Biochemist: What is the target, and where does the binder sit?

Structural biologist: It is a Nudix hydrolase domain-containing protein from Bacteroidota. The modelled site spans exposed strands, an acidic helix and the loop after it.

Target sequence: MKKIIKAGGGLVRNGEGELLLIFRRGKWDLPKGKLDEGETIEACALREVEEETGVKHLALGELISVTWHEYFDKWVGEDVIKETHWFKMDVAGVPALVPQTEEDITAIEWTKKSDLPKRMEQSYITIIDVLEESGWLPMDNLG

Biochemist: The starting binder is this antibody Fv: VH: QVQLVQSGAEVKKPGSSVKVSCKASGGISSWVPAHWVRQAPGQGLEWIGRINPGQGQTNYNQKFKGRATITADKSTSTAYMELSSLRSEDTAVYYCARSDPLILRTIAYWGQGTLVTVSS VL: QIQLTQSPSSLSASVGDRVTITCSASSSVNAMYWYQQKPGKAPKAWIYYTDKLASGVPSRFSGSGSGTDYTLTISSLQPEDFATYYCQQVNLLRYTFGGGTKVEIK

A model of the two together, with the target as the first chain:
């Protein structure tokens, strides 16, 4: 049985109704990171969004999805299962973005809802599922 | 190990409704989607719909929209499917199923099925 | 909704034969999923993400394809492989199964 690592992440909406995306290792992703010892998963999600993107003053909303992703974790030295808890988050205005380059984040953007289908062409199936379940990616106009 | 236990076989008259239950055990998260799939005698598999029990979001095959209602009770790890306005062509084995947590688009865990017979 | 057409609907083959089953989608899909079903039993997940074998699936099975055209191949048919195989896709959280391909003993 593979080790389970809990993580928290966010679907962050700004004052213009745009979604926060990060670009890491050739794929568009949502900001997320591992739960620290003694930390609640809610606090983890808020902390990881700020650390990865520089966005502050996040208003935490409801838990909207939980996903599982298998990967090789270089710190643990083995294949693990990441259990990510995804929270709705809101922030006022259009905050400046500061990518955390130590996490291999090469771009961050506030993405218009209309641009999400294009971004998801270079993303993970798991992220597409999260966006669909949250209502961010309802593909009602099938081209 | 994950087990899905469905309610028993039912005999129904046309125009009535049926509600089939499916209890999951063996440690599957309520955030793993549940599916309902039916199979008429001698026929192929037909997806009815799904629910994310954690959030309650549902999606249906358009063929069944308006007739099928899928619900879940997280506290009992039980999903339900209700099909209304039954017709003879709704006679089928109704399977409940759960996605693989790691491969959410794969329907990995299946119940043994519930035979629903619709006859006058 | 995306329709899946499987071909052939049935086939007869001998132990040791190479068997190929096709699944054609009405519009492009990102991946194909396959299930094996034996009479009186629930389906079993068999192939996911087009070409990945589910746990316990013998290496004689393989999957391939892209866009609208996908295949399941059994390189050397064994007695336990006689079953019905279904393809499946998902788009916008809506799932579709193909009509099935029944593999029978010759």
């Amino acid at each position: 049985m593979k080790k389970i690592i809990k993580a928290g992440g966010g679907l962050v909406r700004n004052g213009e109704g745009e979604l926060l995306l990060i670009f890491r290792r050739g794929k568009w992703d949502l900001p997320k990171g591992k739960l620290d010892e003694g930390e609640t998963i809610e606090a983890c999600a808020l902390r990881e969004v700020e650390e990865e993107t520089g966005v502050k003053h996040l208003a935490l909303g409801e838990l909207i999805s939980v996903t599982w992703h298998e990967y090789f974790d270089k710190w643990v030295g083995e294949d693990v299962i990441k259990e990510t808890h995804w929270f709705k988050m809101d922030v006022a205005g259009v905050p400046a973005l500061v990518p955390q380059t130590e996490e291999d984040i090469t771009a961050i953007e506030w993405t218009k809802k209309s641009d999400l289908p294009k971004r998801m062409e270079q993303s993970y199936i798991t992220i597409i599922d999260v966006l669909e379940e949250s209502g961010w990616l309802p593909m009602d106009n099938l081209g | 190990q994950v087990q899905l236990v469905q309610s028993g076989a039912e005999v129904k008259k046309p125009g009535s409704s049926v509600k089939v239950s499916c209890k999951a055990s063996g440690g599957i998260s309520s955030w793993v989607p549940a599916h309902w799939v039916r199979q008429a005698p001698g026929q192929g598999l037909e997806w009815i719909g799904r629910i994310n029990p954690g959030q309650g979001q549902t999606n249906y095959n358009q063929k069944f929209k308006g007739r099928a209602t899928i619900t879940a009770d997280k506290s009992t790890s039980t999903a339900y499917m209700e099909l209304s306005s039954l017709r003879s062509e709704d006679t089928a084995v109704y399977y409940c199923a759960r996605s693989d947590p790691l491969i959410l688009r794969t329907i990995a865990y299946w119940g043994q099925g519930t035979l629903v017979t619709v006859s006058s | 909704q995306i329709q899946l057409t499987q071909s052939p609907s049935s086939l007869s083959a001998s132990v040791g034969d190479r068997v190929t089953i096709t699944c054609s989608a009405s519009s492009s899909v990102n991946a194909m999923y396959w299930y094996q079903q034996k009479p009186g039993k629930a389906p079993k997940a068999w192939i996911y993400y087009t070409d990945k074998l589910a746990s316990g699936v013998p290496s004689r099975f393989s999957g391939s394809g892209s866009g609208t055209d996908y295949t399941l191949t059994i390189s050397s048919l064994q007695p336990e492989d006689f079953a019905t195989y279904y393809c499946q896709q998902v788009n916008l959280l809506r799932y579709t199964f193909g009509g099935g391909t029944k593999v029978e003993i010759k």

What is the evidence for each effect?

Structural biologist: Structures and outcomes alike are computed, with nothing measured in a lab. Numbering runs sequentially along each chain, and residues called heavy or light are the binder's.

Biochemist: Does heavy R105T + light L93Q improve binding, or is it a liability?

Structural biologist: It's a large predicted liability. Heavy Arg105 lies against target Ile125 and forms a salt bridge with Asp129, while light Leu93 rests on target Glu132 and Glu133. The variant has no reliable pose, so its contacts are unknown. Losing a positive charge beside the acidic helix is one plausible cost.

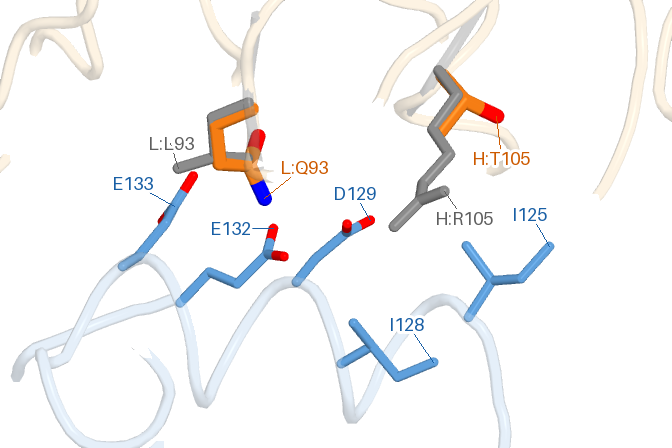
Heavy R105T + light L93Q laid onto the earlier pose, with old side chains gray, new ones orange, and target residues including Ile125, Asp129 and Glu132 blue. Throughout, dashed lines are the polar contacts of just the one model drawn; only those that persist from model to model count as bonds in the text.

Biochemist: Does heavy W31D + L102W give the target a stronger partner than the start?

Structural biologist: No, a far weaker one is predicted, with no dependable placement. Heavy Trp31 covers target Leu63, Val66 and Trp68, and heavy Leu102 fits against target Trp68, His69 and Ile81. Aspartate probably suits that greasy surface poorly, and tryptophan may overfill the leucine's space.

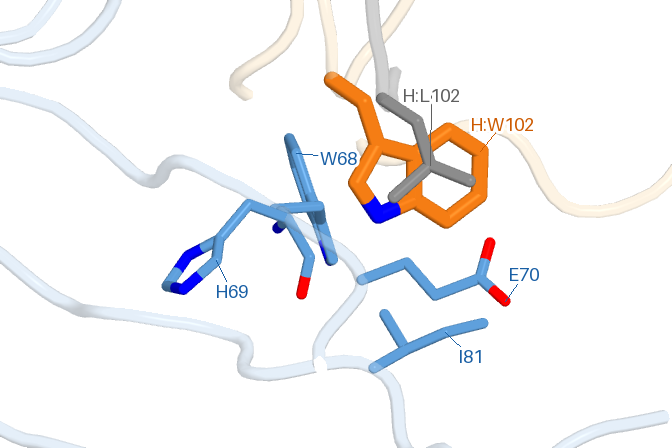
Heavy L102W beside target Trp68, His69 and Ile81.

Biochemist: Evaluate the effect of heavy W31Y + R50S on affinity.

Structural biologist: Predicted affinity drops sharply, and the pose is uncertain. Tyrosine offers the strands a smaller ring than heavy Trp31, and serine cannot reproduce the salt bridge from heavy Arg50 to target Glu133. Either could be responsible.

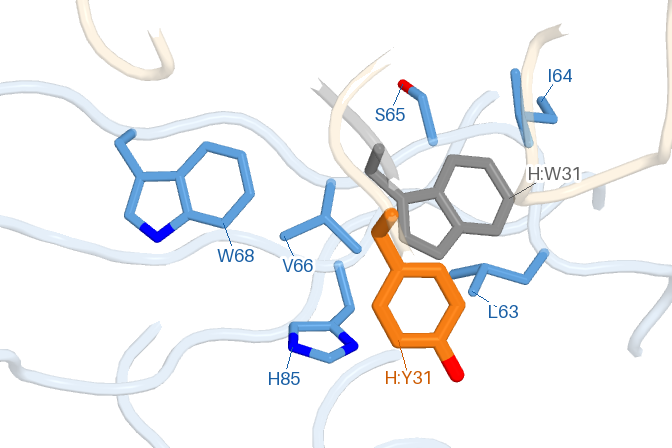
Heavy W31Y with target Leu63, Val66 and Trp68.

Biochemist: Could heavy W31L + L102R cost the binder some grip?

Structural biologist: Yes, the modelled grip loosens greatly. Both original residues touch target Trp68. Without a trustworthy new pose, I can only infer that losing a broad ring, or bringing charge near target Ile81, disrupts that packing.

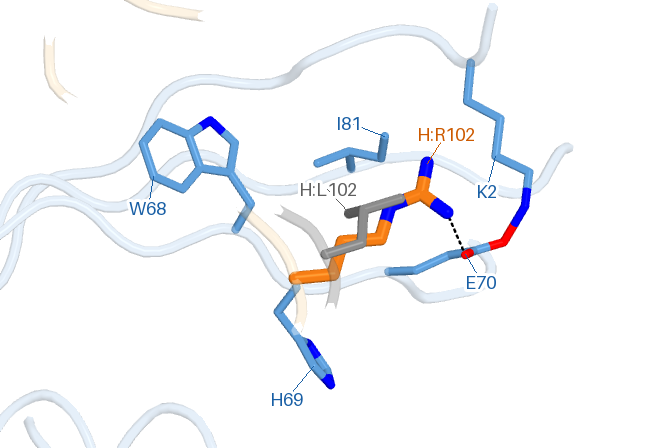
Heavy L102R near target Trp68, Glu70 and Ile81.

Biochemist: Should I expect heavy N52H + L102D to leave binding intact?

Structural biologist: Expect it to change much for the worse. Heavy Asn52 hydrogen-bonds to target Glu133, a geometry histidine may not match. Aspartate at heavy 102 would put charge where leucine makes nonpolar contact. The model cannot place this variant with confidence.

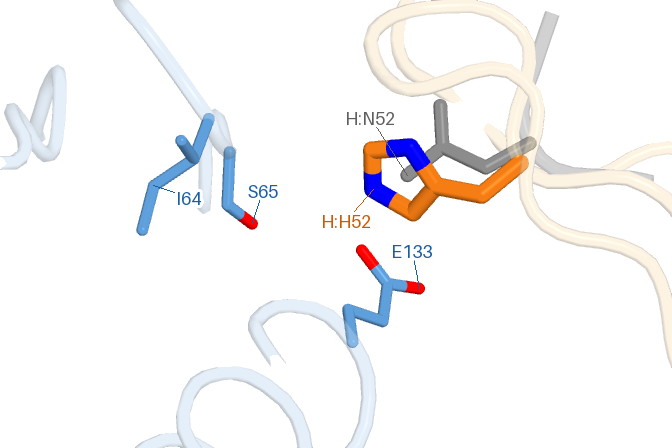
Heavy N52H laid onto the earlier pose, near target Ile64, Ser65 and Glu133.

Biochemist: Is heavy R50Y + P101E an improvement or a liability?

Structural biologist: A severe liability in the prediction, leaving no credible pose. Tyrosine lacks the charge that pairs heavy Arg50 with target Glu133. Heavy Pro101 leans on target Trp68, where glutamate could be costly to shield from water.

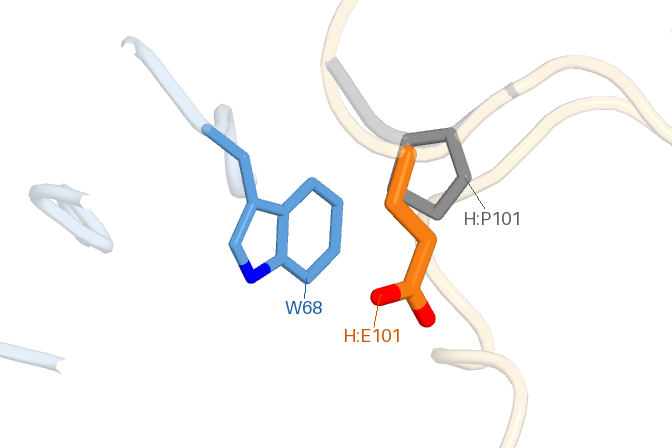
Heavy P101E laid onto the earlier pose, beside target Trp68.

Biochemist: Does heavy V32L + L102F make a stronger partner?

Structural biologist: No, a much weaker one, as computed. Heavy Val32 and Leu102 both contact target Trp68. The swaps stay hydrophobic but add bulk, so crowding is plausible, though the new pose is too uncertain to show it.

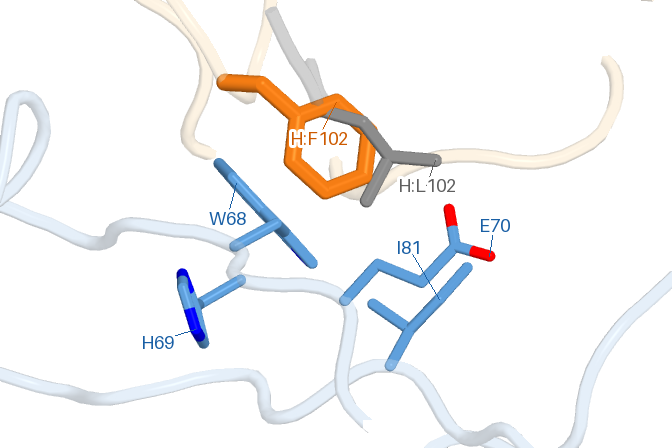
Heavy L102F with target Trp68, His69 and Ile81.

Biochemist: Evaluate what light L92N does to affinity.

Structural biologist: Predicted affinity increases greatly, and this replaces the start as the working design. Light Leu92 touches target Met139 and Leu142, whereas asparagine sits against Pro138. Elsewhere, heavy Gln55 loses its packing with target Ile64, and heavy Gln57 with target Glu133. These contacts don't explain so large a gain, but a polar residue may suit this loop edge better.

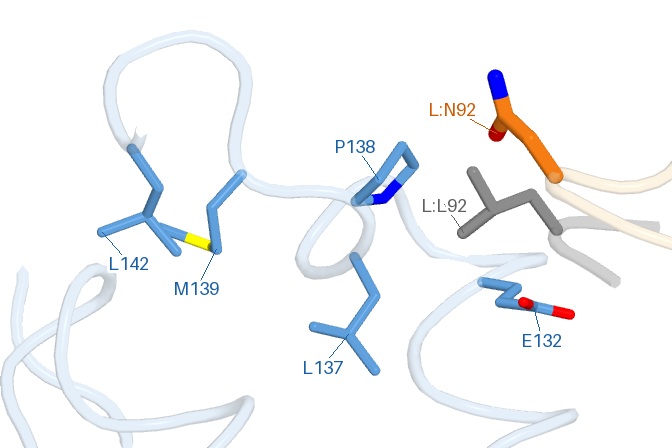
Light L92N near target Pro138, Met139 and Leu142.

Biochemist: Could adding heavy Q57N + P101M cost some grip?

Structural biologist: No, the predicted grip tightens, and both swaps carry forward. Heavy Gln57 only grazes target Glu133, while the shorter asparagine hydrogen-bonds to its backbone. Heavy Met101 keeps proline's contact with target Trp68, perhaps fitting the ring more flexibly, and heavy Gln55 regains target Ile64. This step cannot apportion credit between the swaps.

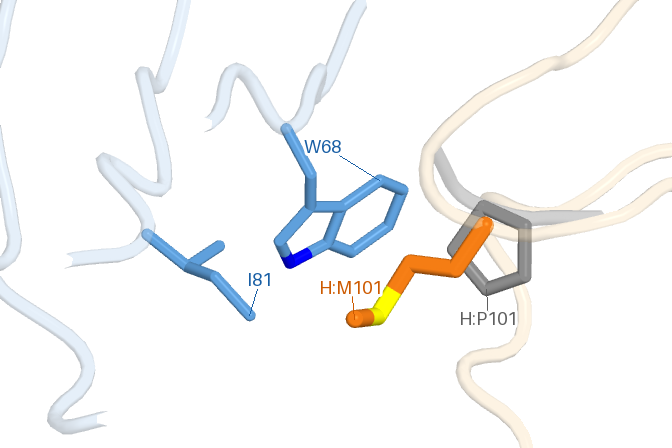
Heavy P101M beside target Trp68 and Ile81.

Biochemist: Should heavy Q55M leave binding intact, or change it?

Structural biologist: Expect it to stay about the same. Glutamine and methionine both lie against target Ile64, suggesting that the glutamine's amide adds little. The working design keeps heavy Gln55.

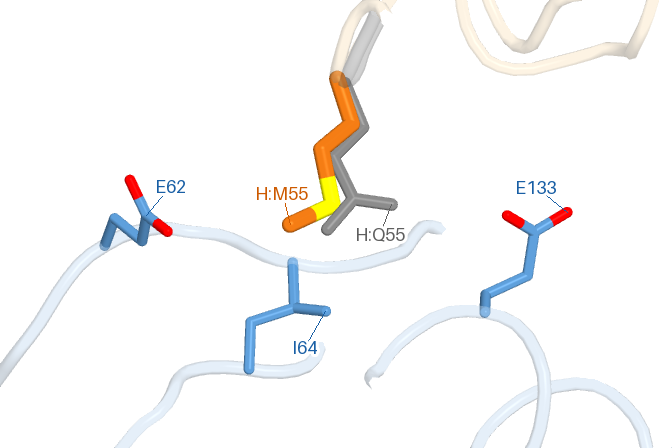
Heavy Q55M with target Glu62, Ile64 and Glu133.

Biochemist: Does heavy N57Y help binding or hurt it?

Structural biologist: Neither; it's predicted to be neutral. Tyrosine gives up the hydrogen bond to the target Glu133 backbone and meets Ile64, while heavy Leu104 gains contact with target Asp129. Those changes may offset each other. Heavy Asn57 stays.

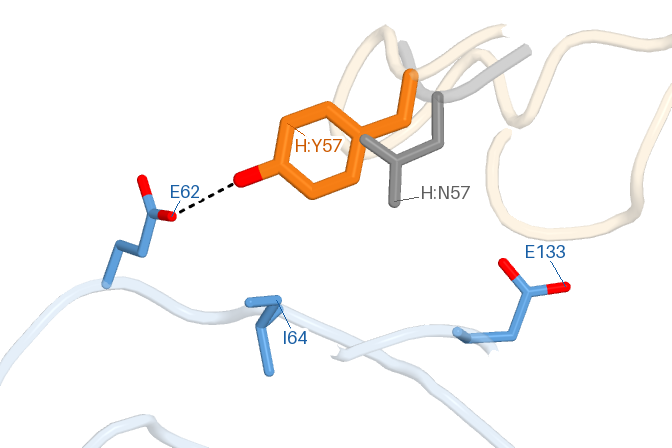
Heavy N57Y near target Glu62, Ile64 and Glu133.

Biochemist: Is heavy R105Y + light L93V a stronger partner than the working design?

Structural biologist: No, a far weaker one by prediction, with no settled pose. Heavy Arg105 now forms salt bridges with both target Asp129 and Glu132, which tyrosine cannot do. Valine may also fall short of the helix that light Leu93 touches.

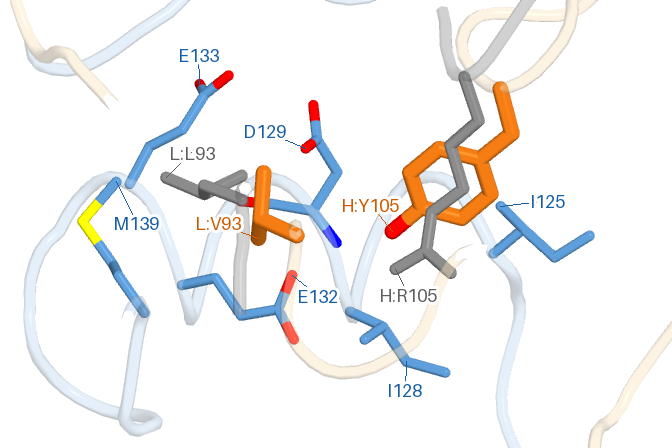
Heavy R105Y + light L93V with target Ile125, Asp129, Glu132 and Glu133.

Biochemist: How does heavy M101F + L102W affect affinity?

Structural biologist: Computed affinity falls steeply. Heavy Met101 and Leu102 sit side by side against target Trp68, where larger, rigid rings may not fit. No reliable pose is available to confirm that.

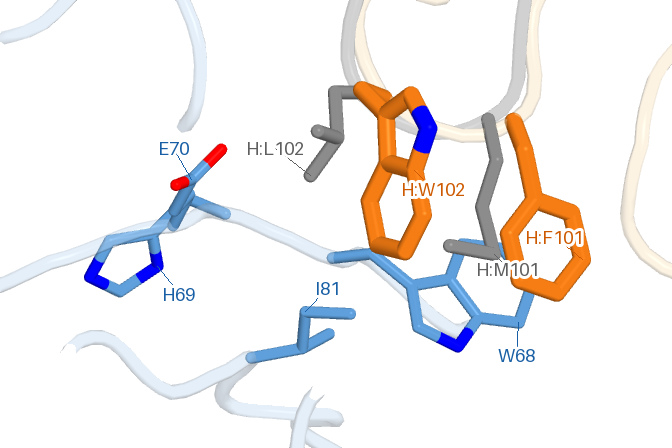
Heavy M101F + L102W beside target Trp68, His69 and Ile81.

Biochemist: Could light N92D loosen the grip?

Structural biologist: No, the modelled grip stays much as before. In the working design, light Asn92 just brushes target Glu132, while aspartate rests against Pro138. The position seems to accept either small polar residue, and asparagine is retained.

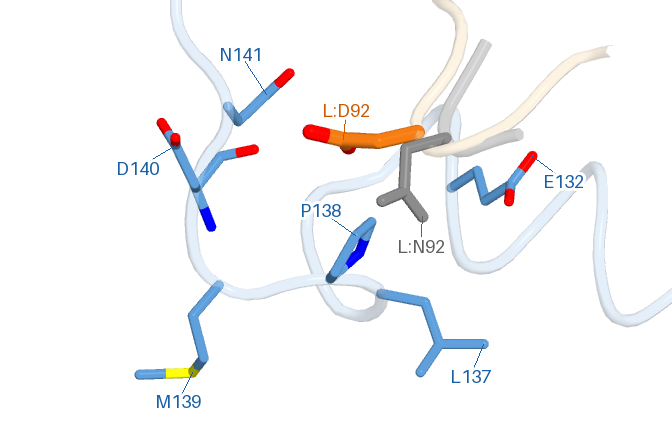
Light N92D near target Glu132, Pro138 and Met139.

Biochemist: Should I expect binding to hold with heavy R50K + M101I?

Structural biologist: No, expect it to become far worse, with the placement unresolved. Lysine keeps the charge but may miss arginine's geometry at target Glu133. Isoleucine branches near the backbone and may fit target Trp68 less well than methionine.

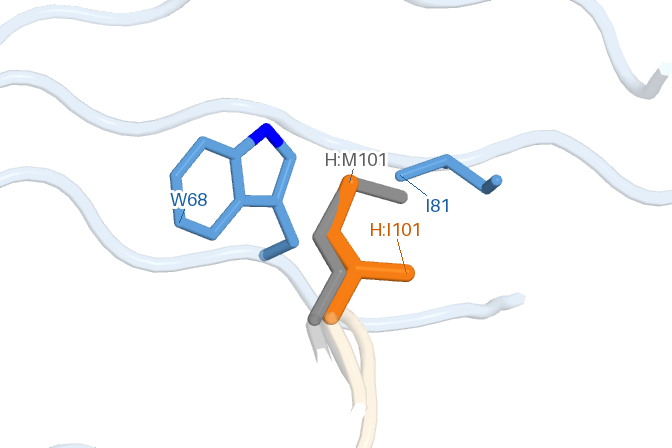
Heavy M101I with target Trp68 and Ile81.

Biochemist: Does heavy Q55N + light N30L improve binding, or is it a liability?

Structural biologist: It improves predicted binding, and both swaps join the working design. Heavy Gln55 lies against target Ile64, whereas asparagine hydrogen-bonds to that residue's backbone and to Glu133. Light Asn30 has no steady contact, but leucine reaches target Leu142. Either gain could outweigh light Leu93 losing touch with target Glu133.

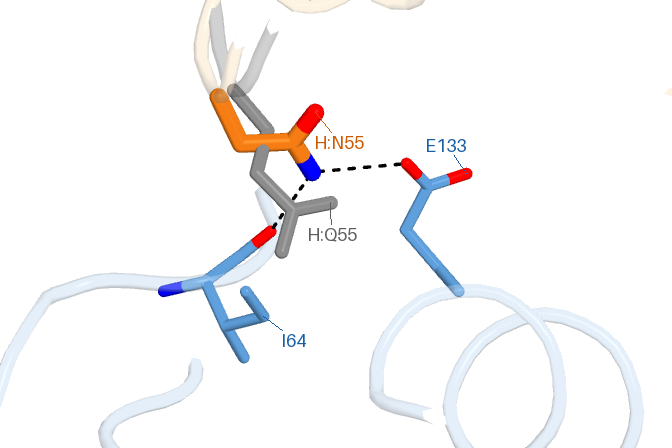
Heavy Q55N beside target Ile64 and Glu133.

Biochemist: Does heavy R50Q + light N91S give the target a stronger partner?

Structural biologist: No, a weaker one is predicted. Heavy Arg50's salt bridge to target Glu133 disappears, as does light Asn91's hydrogen bond to the target Met139 backbone. Neither replacement makes steady contact, so both losses may matter.

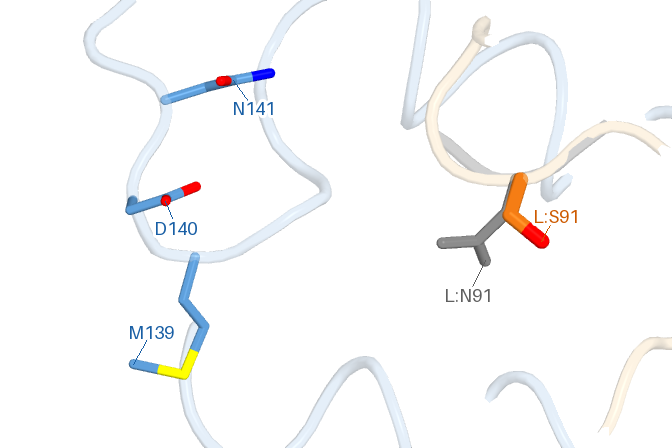
Light N91S near target Met139, Asp140 and Asn141.

Biochemist: Which design ranks best overall?

Structural biologist: The one carrying heavy Q55N + Q57N + P101M and light N30L + L92N. It ranks far above the start, with a confidently predicted interface.

Its sequence is: VH: QVQLVQSGAEVKKPGSSVKVSCKASGGISSWVPAHWVRQAPGQGLEWIGRINPGNGNTNYNQKFKGRATITADKSTSTAYMELSSLRSEDTAVYYCARSDMLILRTIAYWGQGTLVTVSS VL: QIQLTQSPSSLSASVGDRVTITCSASSSVLAMYWYQQKPGKAPKAWIYYTDKLASGVPSRFSGSGSGTDYTLTISSLQPEDFATYYCQQVNNLRYTFGGGTKVEIK

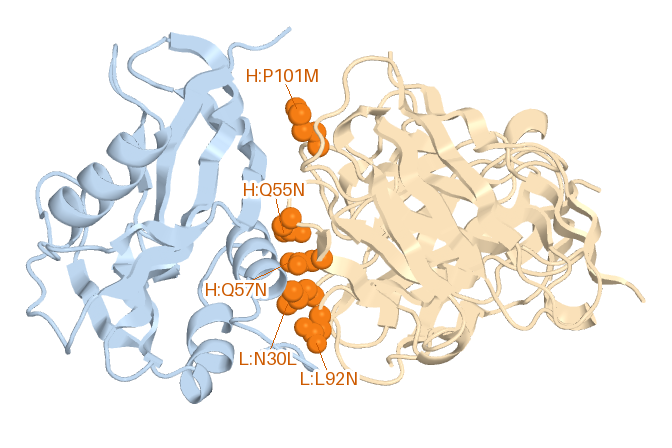
The whole final complex, with the target pale blue, the binder pale orange and side chains that differ from the start as orange spheres.

Biochemist: So what does this target want from a binder?

Structural biologist: On the strands, the predictions favor closely fitted hydrophobic side chains around target Trp68: heavy Trp31, Val32, Met101 and Leu102. On the helix, they favor arginines, with heavy Arg105 at target Asp129 and Glu132, and heavy Arg50 at target Glu133. Heavy Asn52, Asn55 and Asn57 add hydrogen bonds to that last glutamate, though heavy 57 also tolerates tyrosine. Along the loop, they favor a small polar residue over leucine at light 92, the only gain traced to a single swap. Nearby, light Asn91 meets the target's backbone and light Leu30 its Leu142.

They disfavor variants that replace those arginines or heavy Trp31, or put charge or aromatic bulk at heavy 102. Each warning comes from paired swaps, so the blame on any one residue remains an inference.